# Substitutions in a nanobody against a *Panicum virgatum* transposon protein

The nanobody covers an exposed loop that mixes hydrophobic, polar and charged residues, together with a hydrophobic patch near the C-terminus of the target sequence. The target is the retrovirus-related Pol polyprotein from transposon TNT 1-94-like beta-barrel domain-containing protein of *Panicum virgatum*, possibly represented here by one domain. All structures and effects on binding are computed estimates that have not been tested experimentally.

Target: MEEELCLVDSCTTDTILRDTRYFQTLRKNDENITTITGSGMHIVGTGRATIILPNGTELVIQEALLYPKSTRTLLSFKDIRANDLHVETNDDNGKECLIMTKKIGDNKKIVETFPSMRQALYYTYIKPIHKHLGSLTVFLTKIISRH

Starting nanobody: QVQLVESGGGLVQAGGSLRLSCAASGRTSGIIIVGWFRQAPGKEREIVGAIIVEVGVTYYADSVRGRVTISRDYAQNTVYLQMNSLKPEDTAVYYCAAADEWDINRPPLPSAYDYWGQGTQVTVSS

Computed backbone of the complex, before any changes:
């Protein structure tokens, strides 16, 4: 299962994913359904996606954008917060990073760390939850387990 | 609003090949997935495979894996099912179906598809 570099972005942009393997559902994006072949942004669709972070944290993103030609995979703070997780700045030996934390009772637990690259670009690596692409057997197994 | 028309069915000898076409017309801009189904006499409809049309990702039933290929012609708004090494048990009416929404947990189910073609008969003689 291949991991992918993902920027962690504090701006108001949506989470952008480049690969259908992250998605559980997809539908066409109303604003981009007319993009045929020109230059510019081509968002294929939107839907619910799940990503796995390096320490095994699963994030469910209710409305991720599928943009296969994007130069960047982005994880928004909005989607982190929607998973009842918080992002805080931290300092590690003079290097700025972000930490992702979860409240458990009265305690706060660090579940992920997002290092920075130059110019304070925070990043992580993500991978999809589904290991078998192109197989309809995986779909049948999930249908049975929903009972 | 969406019309699907299958073509390319017919009689073929075992071991032969056949290419089915599914032409879409009408308000097709919202279609995200196209599936191929088949129904043999006395059996329920079953999935053969599917394609997420915009990105070209394909899925196949295990019963046909390695023998079929689903592809799309962007200019013609058409999806193809190439079938090779045909067997008598592949005899069935083949349907294309399309949906406005893709769900990884539902593509094998006929109920996941909103639009259906009339079907085309494929008969494989021994």
């Amino acid at each position: 299962m291949e991991e992918e570099l993902c920027l962690v972005d504090s701006c108001t942009t949506d989470t952008i994913l480049r690969d259908t393997r992250y998605f559980q559902t997809l539908r066409k994006n109303d604003e981009n359904i007319t993009t045929i072949t020109g230059s510019g942004m081509h968002i294929v669709g939107t839907g619910r996606a799940t990503i796995i972070l390096p320490n095994g944290t699963e994030l469910v993103i209710q409305e991720a954008l599928l943009y296969p030609k994007s130069t960047r995979t982005l994880l928004s703070f909005k989607d982190i917060r929607a998973n009842d997780l918080h992002v805080e700045t931290n300092d590690d030996n003079g290097k700025e990073c972000l930490i992702m934390t979860k409240k458990i009772g009265d305690n706060k637990k660090i579940v992920e760390t997002f290092p920075s690259m130059r110019q304070a670009l925070y990043y992580t690596y993500i991978k999809p939850i589904h290991k078998h692409l192109g197989s309809l057997t995986v779909f049948l197994t999930k249908i049975i387990s929903r009972h | 609003q969406v019309q699907l028309v299958e073509s390319g069915g017919g009689l073929v000898q075992a071991g032969g090949s056949l290419r089915l076409s599914c032409a879409a017309s009408g308000r097709t801009s919202g279609i995200i997935i196209v599936g191929w189904f088949r129904q043999a006499p006395g059996k329920e409809r079953e999935i053969v495979g599917a394609i997420i049309v915009e990105v070209g990702v394909t899925y196949y039933a295990d019963s046909v894996r390695g023998r079929v290929t689903i592809s799309r012609d962007y200019a013609q708004n058409t999806v193809y099912l190439q079938m090779n090494s045909l067997k008598p048990e592949d005899t069935a009416v083949y349907y294309c179906a399309a949906a406005d929404e893709w769900d990884i947990n539902r593509p094998p189910l006929p109920s996941a598809y909103d639009y259906w073609g009339q079907g085309t008969q494929v008969t494989v003689s021994s």

Numbering runs sequentially along each chain, without an antibody scheme. In the binder's CDR3 loop, Trp102 lies across target Phe23 through Leu26, and Trp102 and Ile104 form backbone hydrogen bonds with target Leu26 and Gln24, respectively. CDR1 and CDR2 meet at target Lys28, while binder Tyr59, Pro107 and Pro108 cover the hydrophobic patch. Each round modifies the working design, the best so far, and is compared with it.

## Round 1: Trp102 to Gln, Asn105 to Asp

With glutamine in place of Trp102 and aspartate in place of Asn105, both in CDR3, predicted affinity decreases. The variant cannot be placed reliably on the target. Binder Asn105 only grazes the target beforehand, so losing the broad tryptophan ring is the likelier cause, although the two effects are not separated.

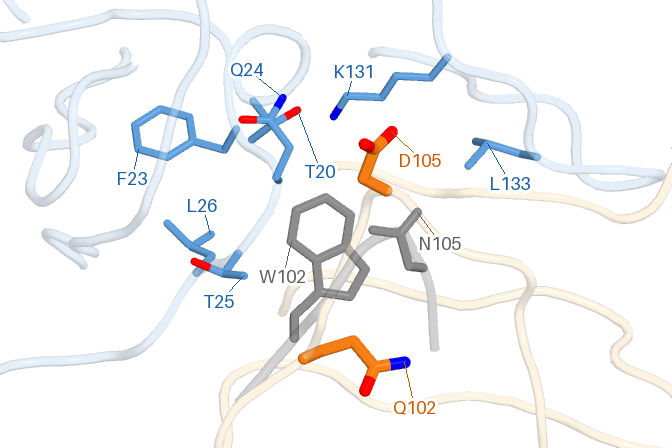
Trp102 to Gln and Asn105 to Asp, with old side chains gray, new ones orange and target residues, including Phe23 through Leu26, blue. In every panel, a dashed line is a polar contact in that particular model; the description keeps to bonds found in a majority of the models.

## Round 2: Ser29 to Leu, Val57 to Ile, Pro108 to Met

Leucine in place of Ser29, isoleucine in place of Val57 and methionine in place of Pro108 decrease predicted affinity. In the working design, the Ser29 backbone hydrogen-bonds to target Lys28, Val57 brushes target Thr20, and Pro108 rests against target Phe139 and Leu140. Removing proline may loosen CDR3, but the variant's binding mode is too uncertain to assign a cause.

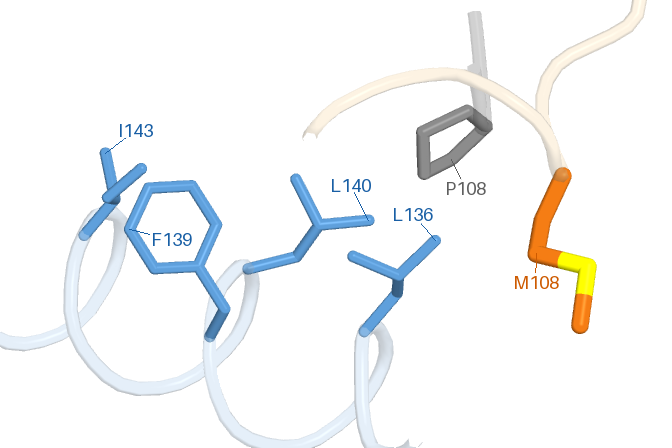
Pro108 to Met beside target Leu136, Phe139 and Leu140.

## Round 3: Glu101 to Lys, Asp103 to Asn, Leu109 to Phe

CDR3 takes lysine in place of Glu101, asparagine in place of Asp103 and phenylalanine in place of Leu109, and predicted affinity decreases. Originally, Glu101 sits near target Arg27, Asp103 contacts target Thr25, and Leu109 has no consistent partner. Lysine could repel the arginine, though no dependable complex emerges to support this.

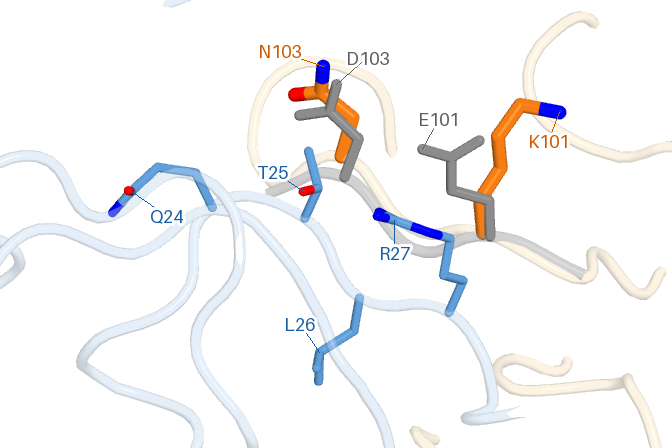
Asp103 to Asn and Glu101 to Lys near target Thr25 and Arg27, with the variant overlaid on the earlier pose.

## Round 4: Tyr59 to Leu, Ile104 to Met

With leucine in place of Tyr59 and methionine in place of Ile104, predicted affinity decreases. The CDR2 tyrosine covers target Leu136 and Phe139, and the isoleucine meets target Gln24 and His130. Both replacements are hydrophobic, so shape may be the issue, but their contacts remain unresolved.

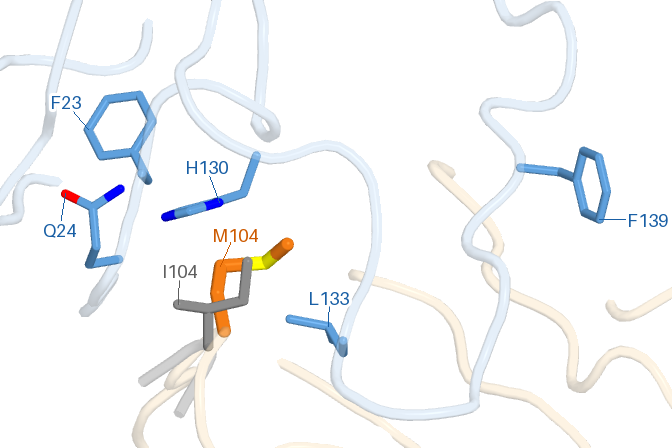
Ile104 to Met beside target Gln24 and His130.

## Round 5: Ile31 to Thr, Thr58 to Tyr, Ile104 to Pro

Threonine in place of Ile31, tyrosine in place of Thr58 and proline in place of Ile104 decrease predicted affinity sharply. Beforehand, Ile31 and Ile104 bond through their backbones to target Lys28 and Gln24, while Thr58 makes no lasting contact. Proline lacks an amide hydrogen and restricts the backbone, so it may disrupt the pairing with Gln24. The variant has no reliable placement, and the other substitutions may contribute.

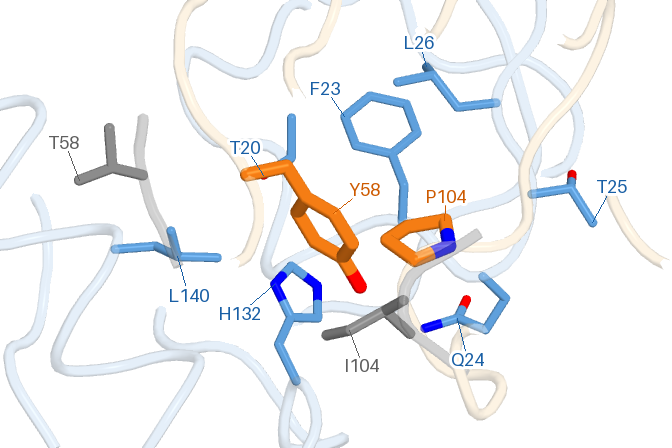
Ile104 to Pro and Thr58 to Tyr, with target Thr20, Gln24 and Leu140.

## Round 6: Gly30 to Tyr

Tyrosine in place of Gly30 increases predicted affinity. This CDR1 glycine only skims target Lys28, whereas tyrosine hydrogen-bonds to target Asp30 and lies against target Ile33. Binder Ile32 also gains contact with target Leu26. A long aromatic side chain with a polar tip appears to extend the interface, and this variant becomes the working design.

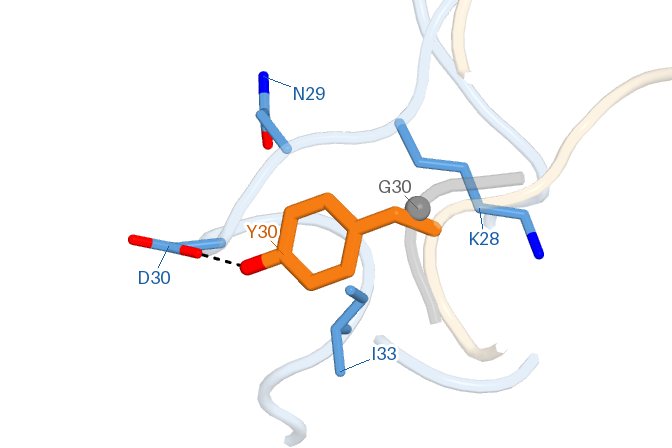
Gly30 to Tyr beside target Lys28, Asp30 and Ile33.

## Round 7: Ile104 to Leu

With leucine in place of Ile104, predicted affinity decreases. Both residues pair with the backbone of target Gln24 and touch target Gln24, His130 and Phe139, so the contacts do not explain the difference. Isoleucine's branching at the beta carbon may better support an extended backbone.

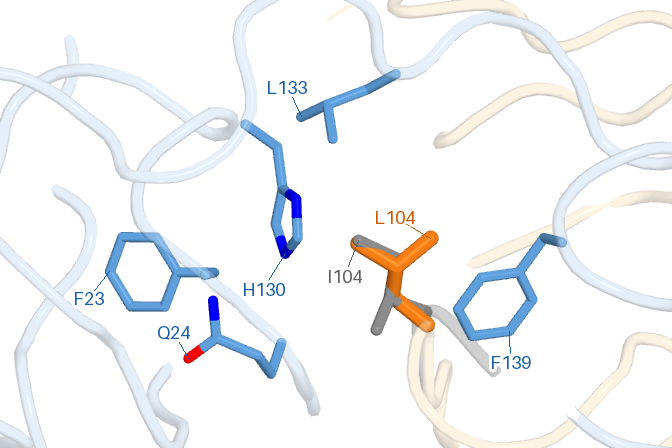
Ile104 to Leu beside target Gln24, His130 and Phe139.

## Round 8: Tyr59 to Pro, Asp103 to His, Ile104 to Val

Proline in place of Tyr59, histidine in place of Asp103 and valine in place of Ile104 together increase predicted affinity, and all three carry forward. Proline keeps target Leu136 but gives up Leu133 and Phe139. Histidine meets target Thr25, as aspartate does. Valine, also beta-branched, retains the backbone bond and the contacts with target Gln24 and His130, but loses Phe139. Binder Glu101 loses its packing against target Arg27. These reduced contacts do not account for the gain, and no single substitution can be credited.

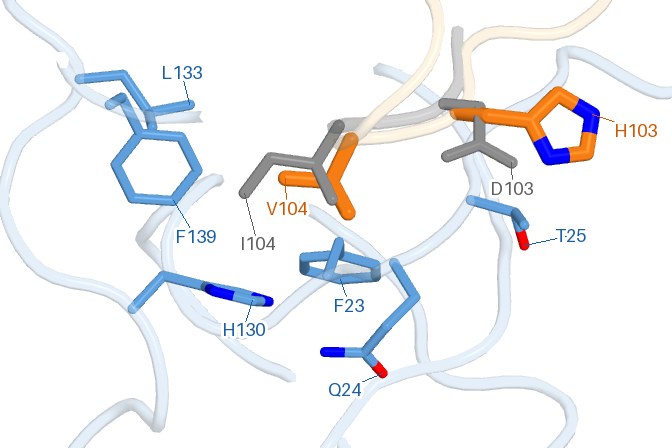
Ile104 to Val and Asp103 to His beside target Gln24, Thr25 and His130.

## Round 9: Tyr30 to Asp, Ile32 to Arg, Glu54 to Gly

Aspartate in place of Tyr30, arginine in place of Ile32 and glycine in place of Glu54 bring a large decrease in predicted affinity. No trustworthy complex results, but charge offers a plausible reason. An acid replaces the hydrogen-bond partner of target Asp30, a positive side chain replaces hydrophobic contact with target Leu26 and Lys28, and glycine cannot maintain Glu54's salt bridge to that lysine.

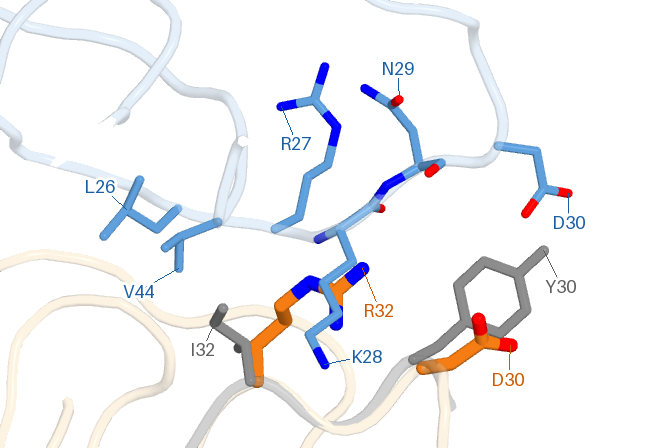
Tyr30 to Asp and Ile32 to Arg near target Lys28 and Asp30, with the variant overlaid on the earlier pose.

## Round 10: Trp102 to Met

With methionine in place of Trp102, predicted affinity decreases greatly. Methionine preserves the backbone bond and packing with target Leu26 and reaches Leu133, but loses target Phe23, Gln24 and Thr25. Binder Val55 and Val104 also lose target Val44 and His130, respectively, while Glu101 regains target Arg27. A narrow, flexible side chain apparently cannot replace the flat indole surface.

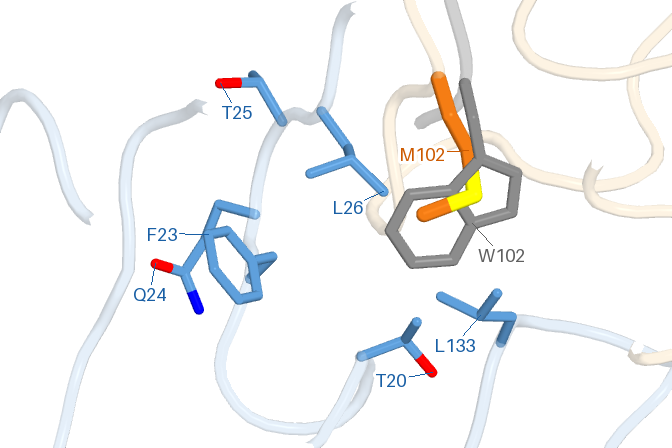
Trp102 to Met beside target Phe23 through Leu26 and Leu133.

## Round 11: Pro59 to Tyr, Asp100 to Glu

Tyrosine in place of Pro59 and glutamate in place of Asp100 increase predicted affinity, and both enter the working design. Position 59 touches target Leu136 either way, and either acid in CDR3 only grazes target Leu26 through Lys28. Framework Tyr60 loses its backbone bond to target Leu136. The contacts leave the improvement unexplained.

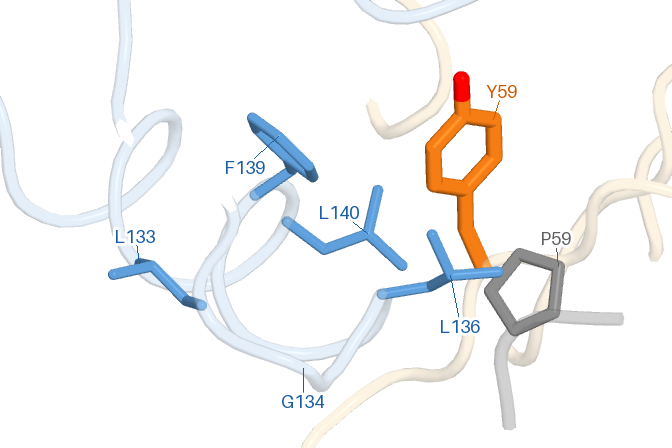
Pro59 to Tyr beside target Leu133, Leu136 and Phe139.

## Round 12: Asn105 to Ile

Isoleucine in place of Asn105 decreases predicted affinity. Asparagine has no stable target contact, and isoleucine makes only a glancing one with target Phe139. The substitution may expose hydrophobic surface with little packing in return.

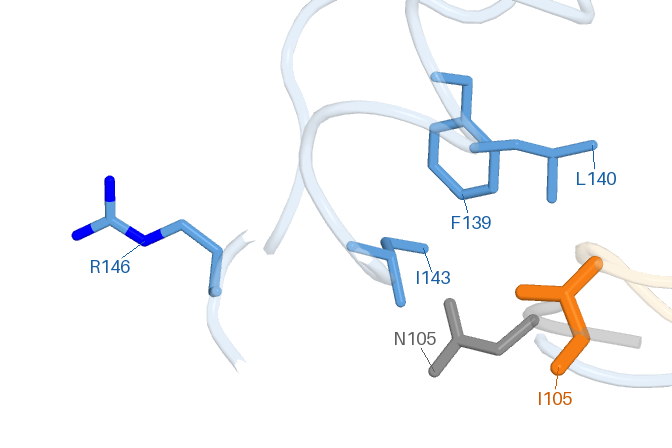
Asn105 to Ile near target Phe139 and Ile143.

## Round 13: Tyr59 to Pro

Proline in place of Tyr59 leaves predicted affinity essentially unchanged, so tyrosine stays. Both contact target Leu136. Elsewhere, binder Tyr30 and Ile52 gain packing, while Ser29 loses its hydrogen bond to target Lys28 and Glu54 its packing there. This neutral reversal suggests that Glu100 supplies the gain in round 11.

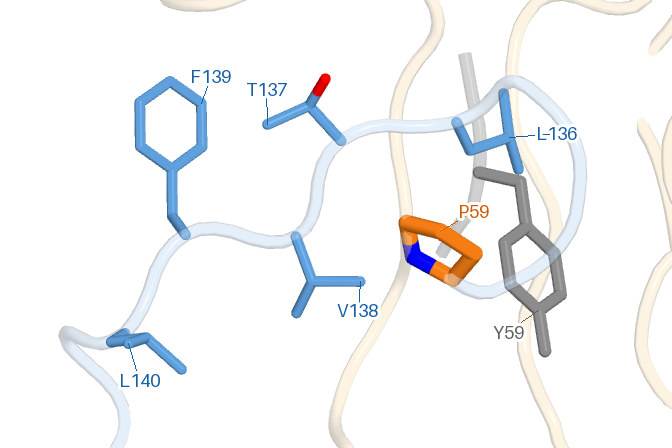
Tyr59 to Pro beside target Leu136 through Leu140.

## Round 14: Tyr59 to Phe

With phenylalanine in place of Tyr59, predicted affinity decreases. The binder shifts, and the ring exchanges target Leu136 for Leu133 and Leu140. Because proline is tolerated, the missing hydroxyl alone is an incomplete explanation, and the altered seating may matter more.

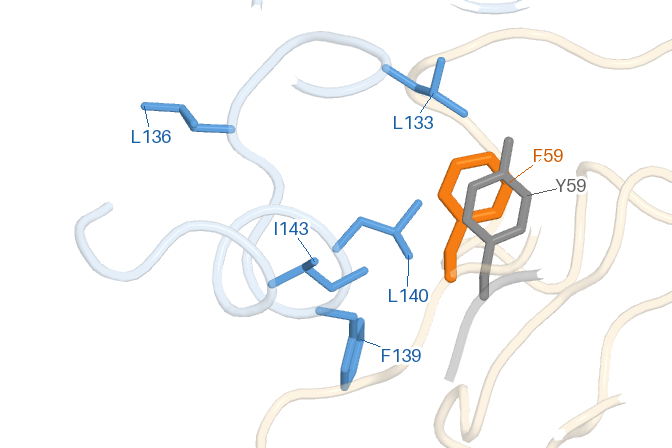
Tyr59 to Phe beside target Leu133, Leu136 and Leu140.

## Round 15: Tyr30 to His, Ile32 to Phe, Glu100 to Phe

Histidine in place of Tyr30, with phenylalanine in place of both Ile32 and Glu100, decreases predicted affinity. The shorter histidine loses the hydrogen bond and packing with target Asp30. Phe32 adds target Leu26 to the existing contacts with Arg27 and Lys28, and position 100 stays peripheral. Either the lost bond or the removal of an acid near those basic residues could contribute.

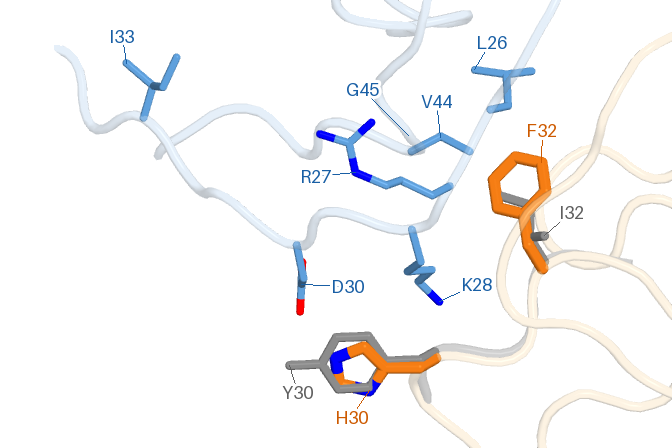
Ile32 to Phe and Tyr30 to His beside target Leu26, Lys28 and Asp30.

## Round 16: Tyr59 to Pro, Glu101 to Phe

With proline in place of Tyr59 and phenylalanine in place of Glu101, predicted affinity holds about level, and neither is kept. Phenylalanine settles against target Thr25 and Arg27, where glutamate only brushes the loop. However, position 59 loses target Leu136, and binder Ser29 and Glu54 each lose an interaction with target Lys28. The gains and losses may cancel.

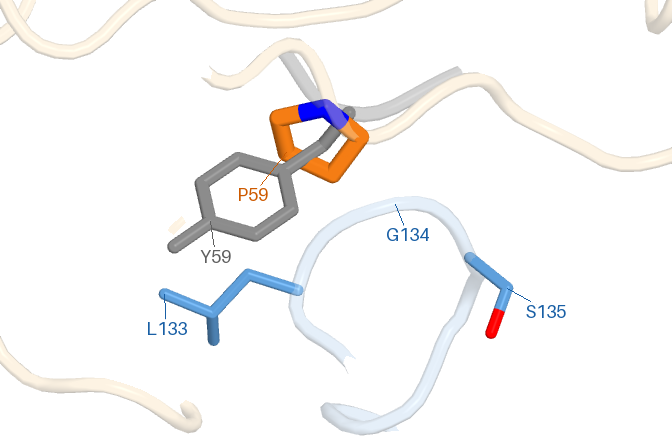
Tyr59 to Pro near target Leu133, Gly134 and Ser135, with the old binder overlaid on the new pose.

## Combined substitutions: Tyr30, Glu100, His103 and Val104

The best design overall is the working design from round 11. Its predicted affinity is far above that of the starting nanobody, and its interface is modeled with moderate confidence.

Final nanobody: QVQLVESGGGLVQAGGSLRLSCAASGRTSYIIIVGWFRQAPGKEREIVGAIIVEVGVTYYADSVRGRVTISRDYAQNTVYLQMNSLKPEDTAVYYCAAAEEWHVNRPPLPSAYDYWGQGTQVTVSS

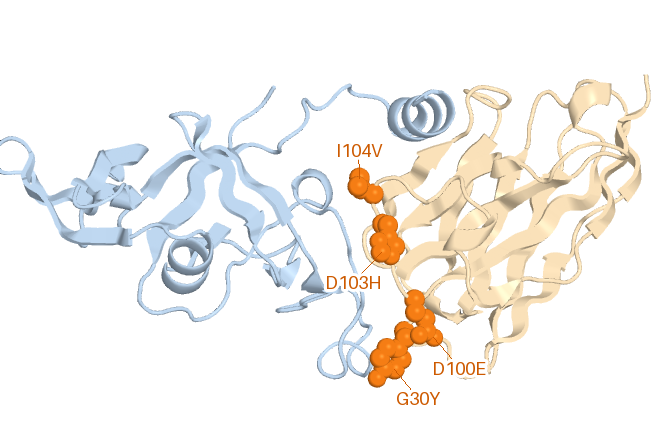
The final complex, with the target pale blue, the binder pale orange and side chains that differ from the start as orange spheres.

## What the predictions favor

The predictions favor a binder anchored along target Phe23 through Asp30. Binder Trp102 supplies a broad aromatic face, and positions 102 and 104 pair with the target backbone. Beta-branched valine or isoleucine suits position 104, with histidine accommodated at 103. Binder Tyr30 reaches target Asp30, while the Ser29 backbone, hydrophobic Ile32 and acidic Glu54 surround target Lys28. Glutamate appears preferable to aspartate at binder position 100, and either tyrosine or proline at 59 can cover target Leu136.

The predictions disfavor methionine at binder position 102, leucine at 104, isoleucine at 105 and phenylalanine at 59. Less directly, combined substitutions argue against glutamine at 102, proline at 104, removing the Glu54 salt bridge, and placing like charges opposite target Arg27, Lys28 or Asp30.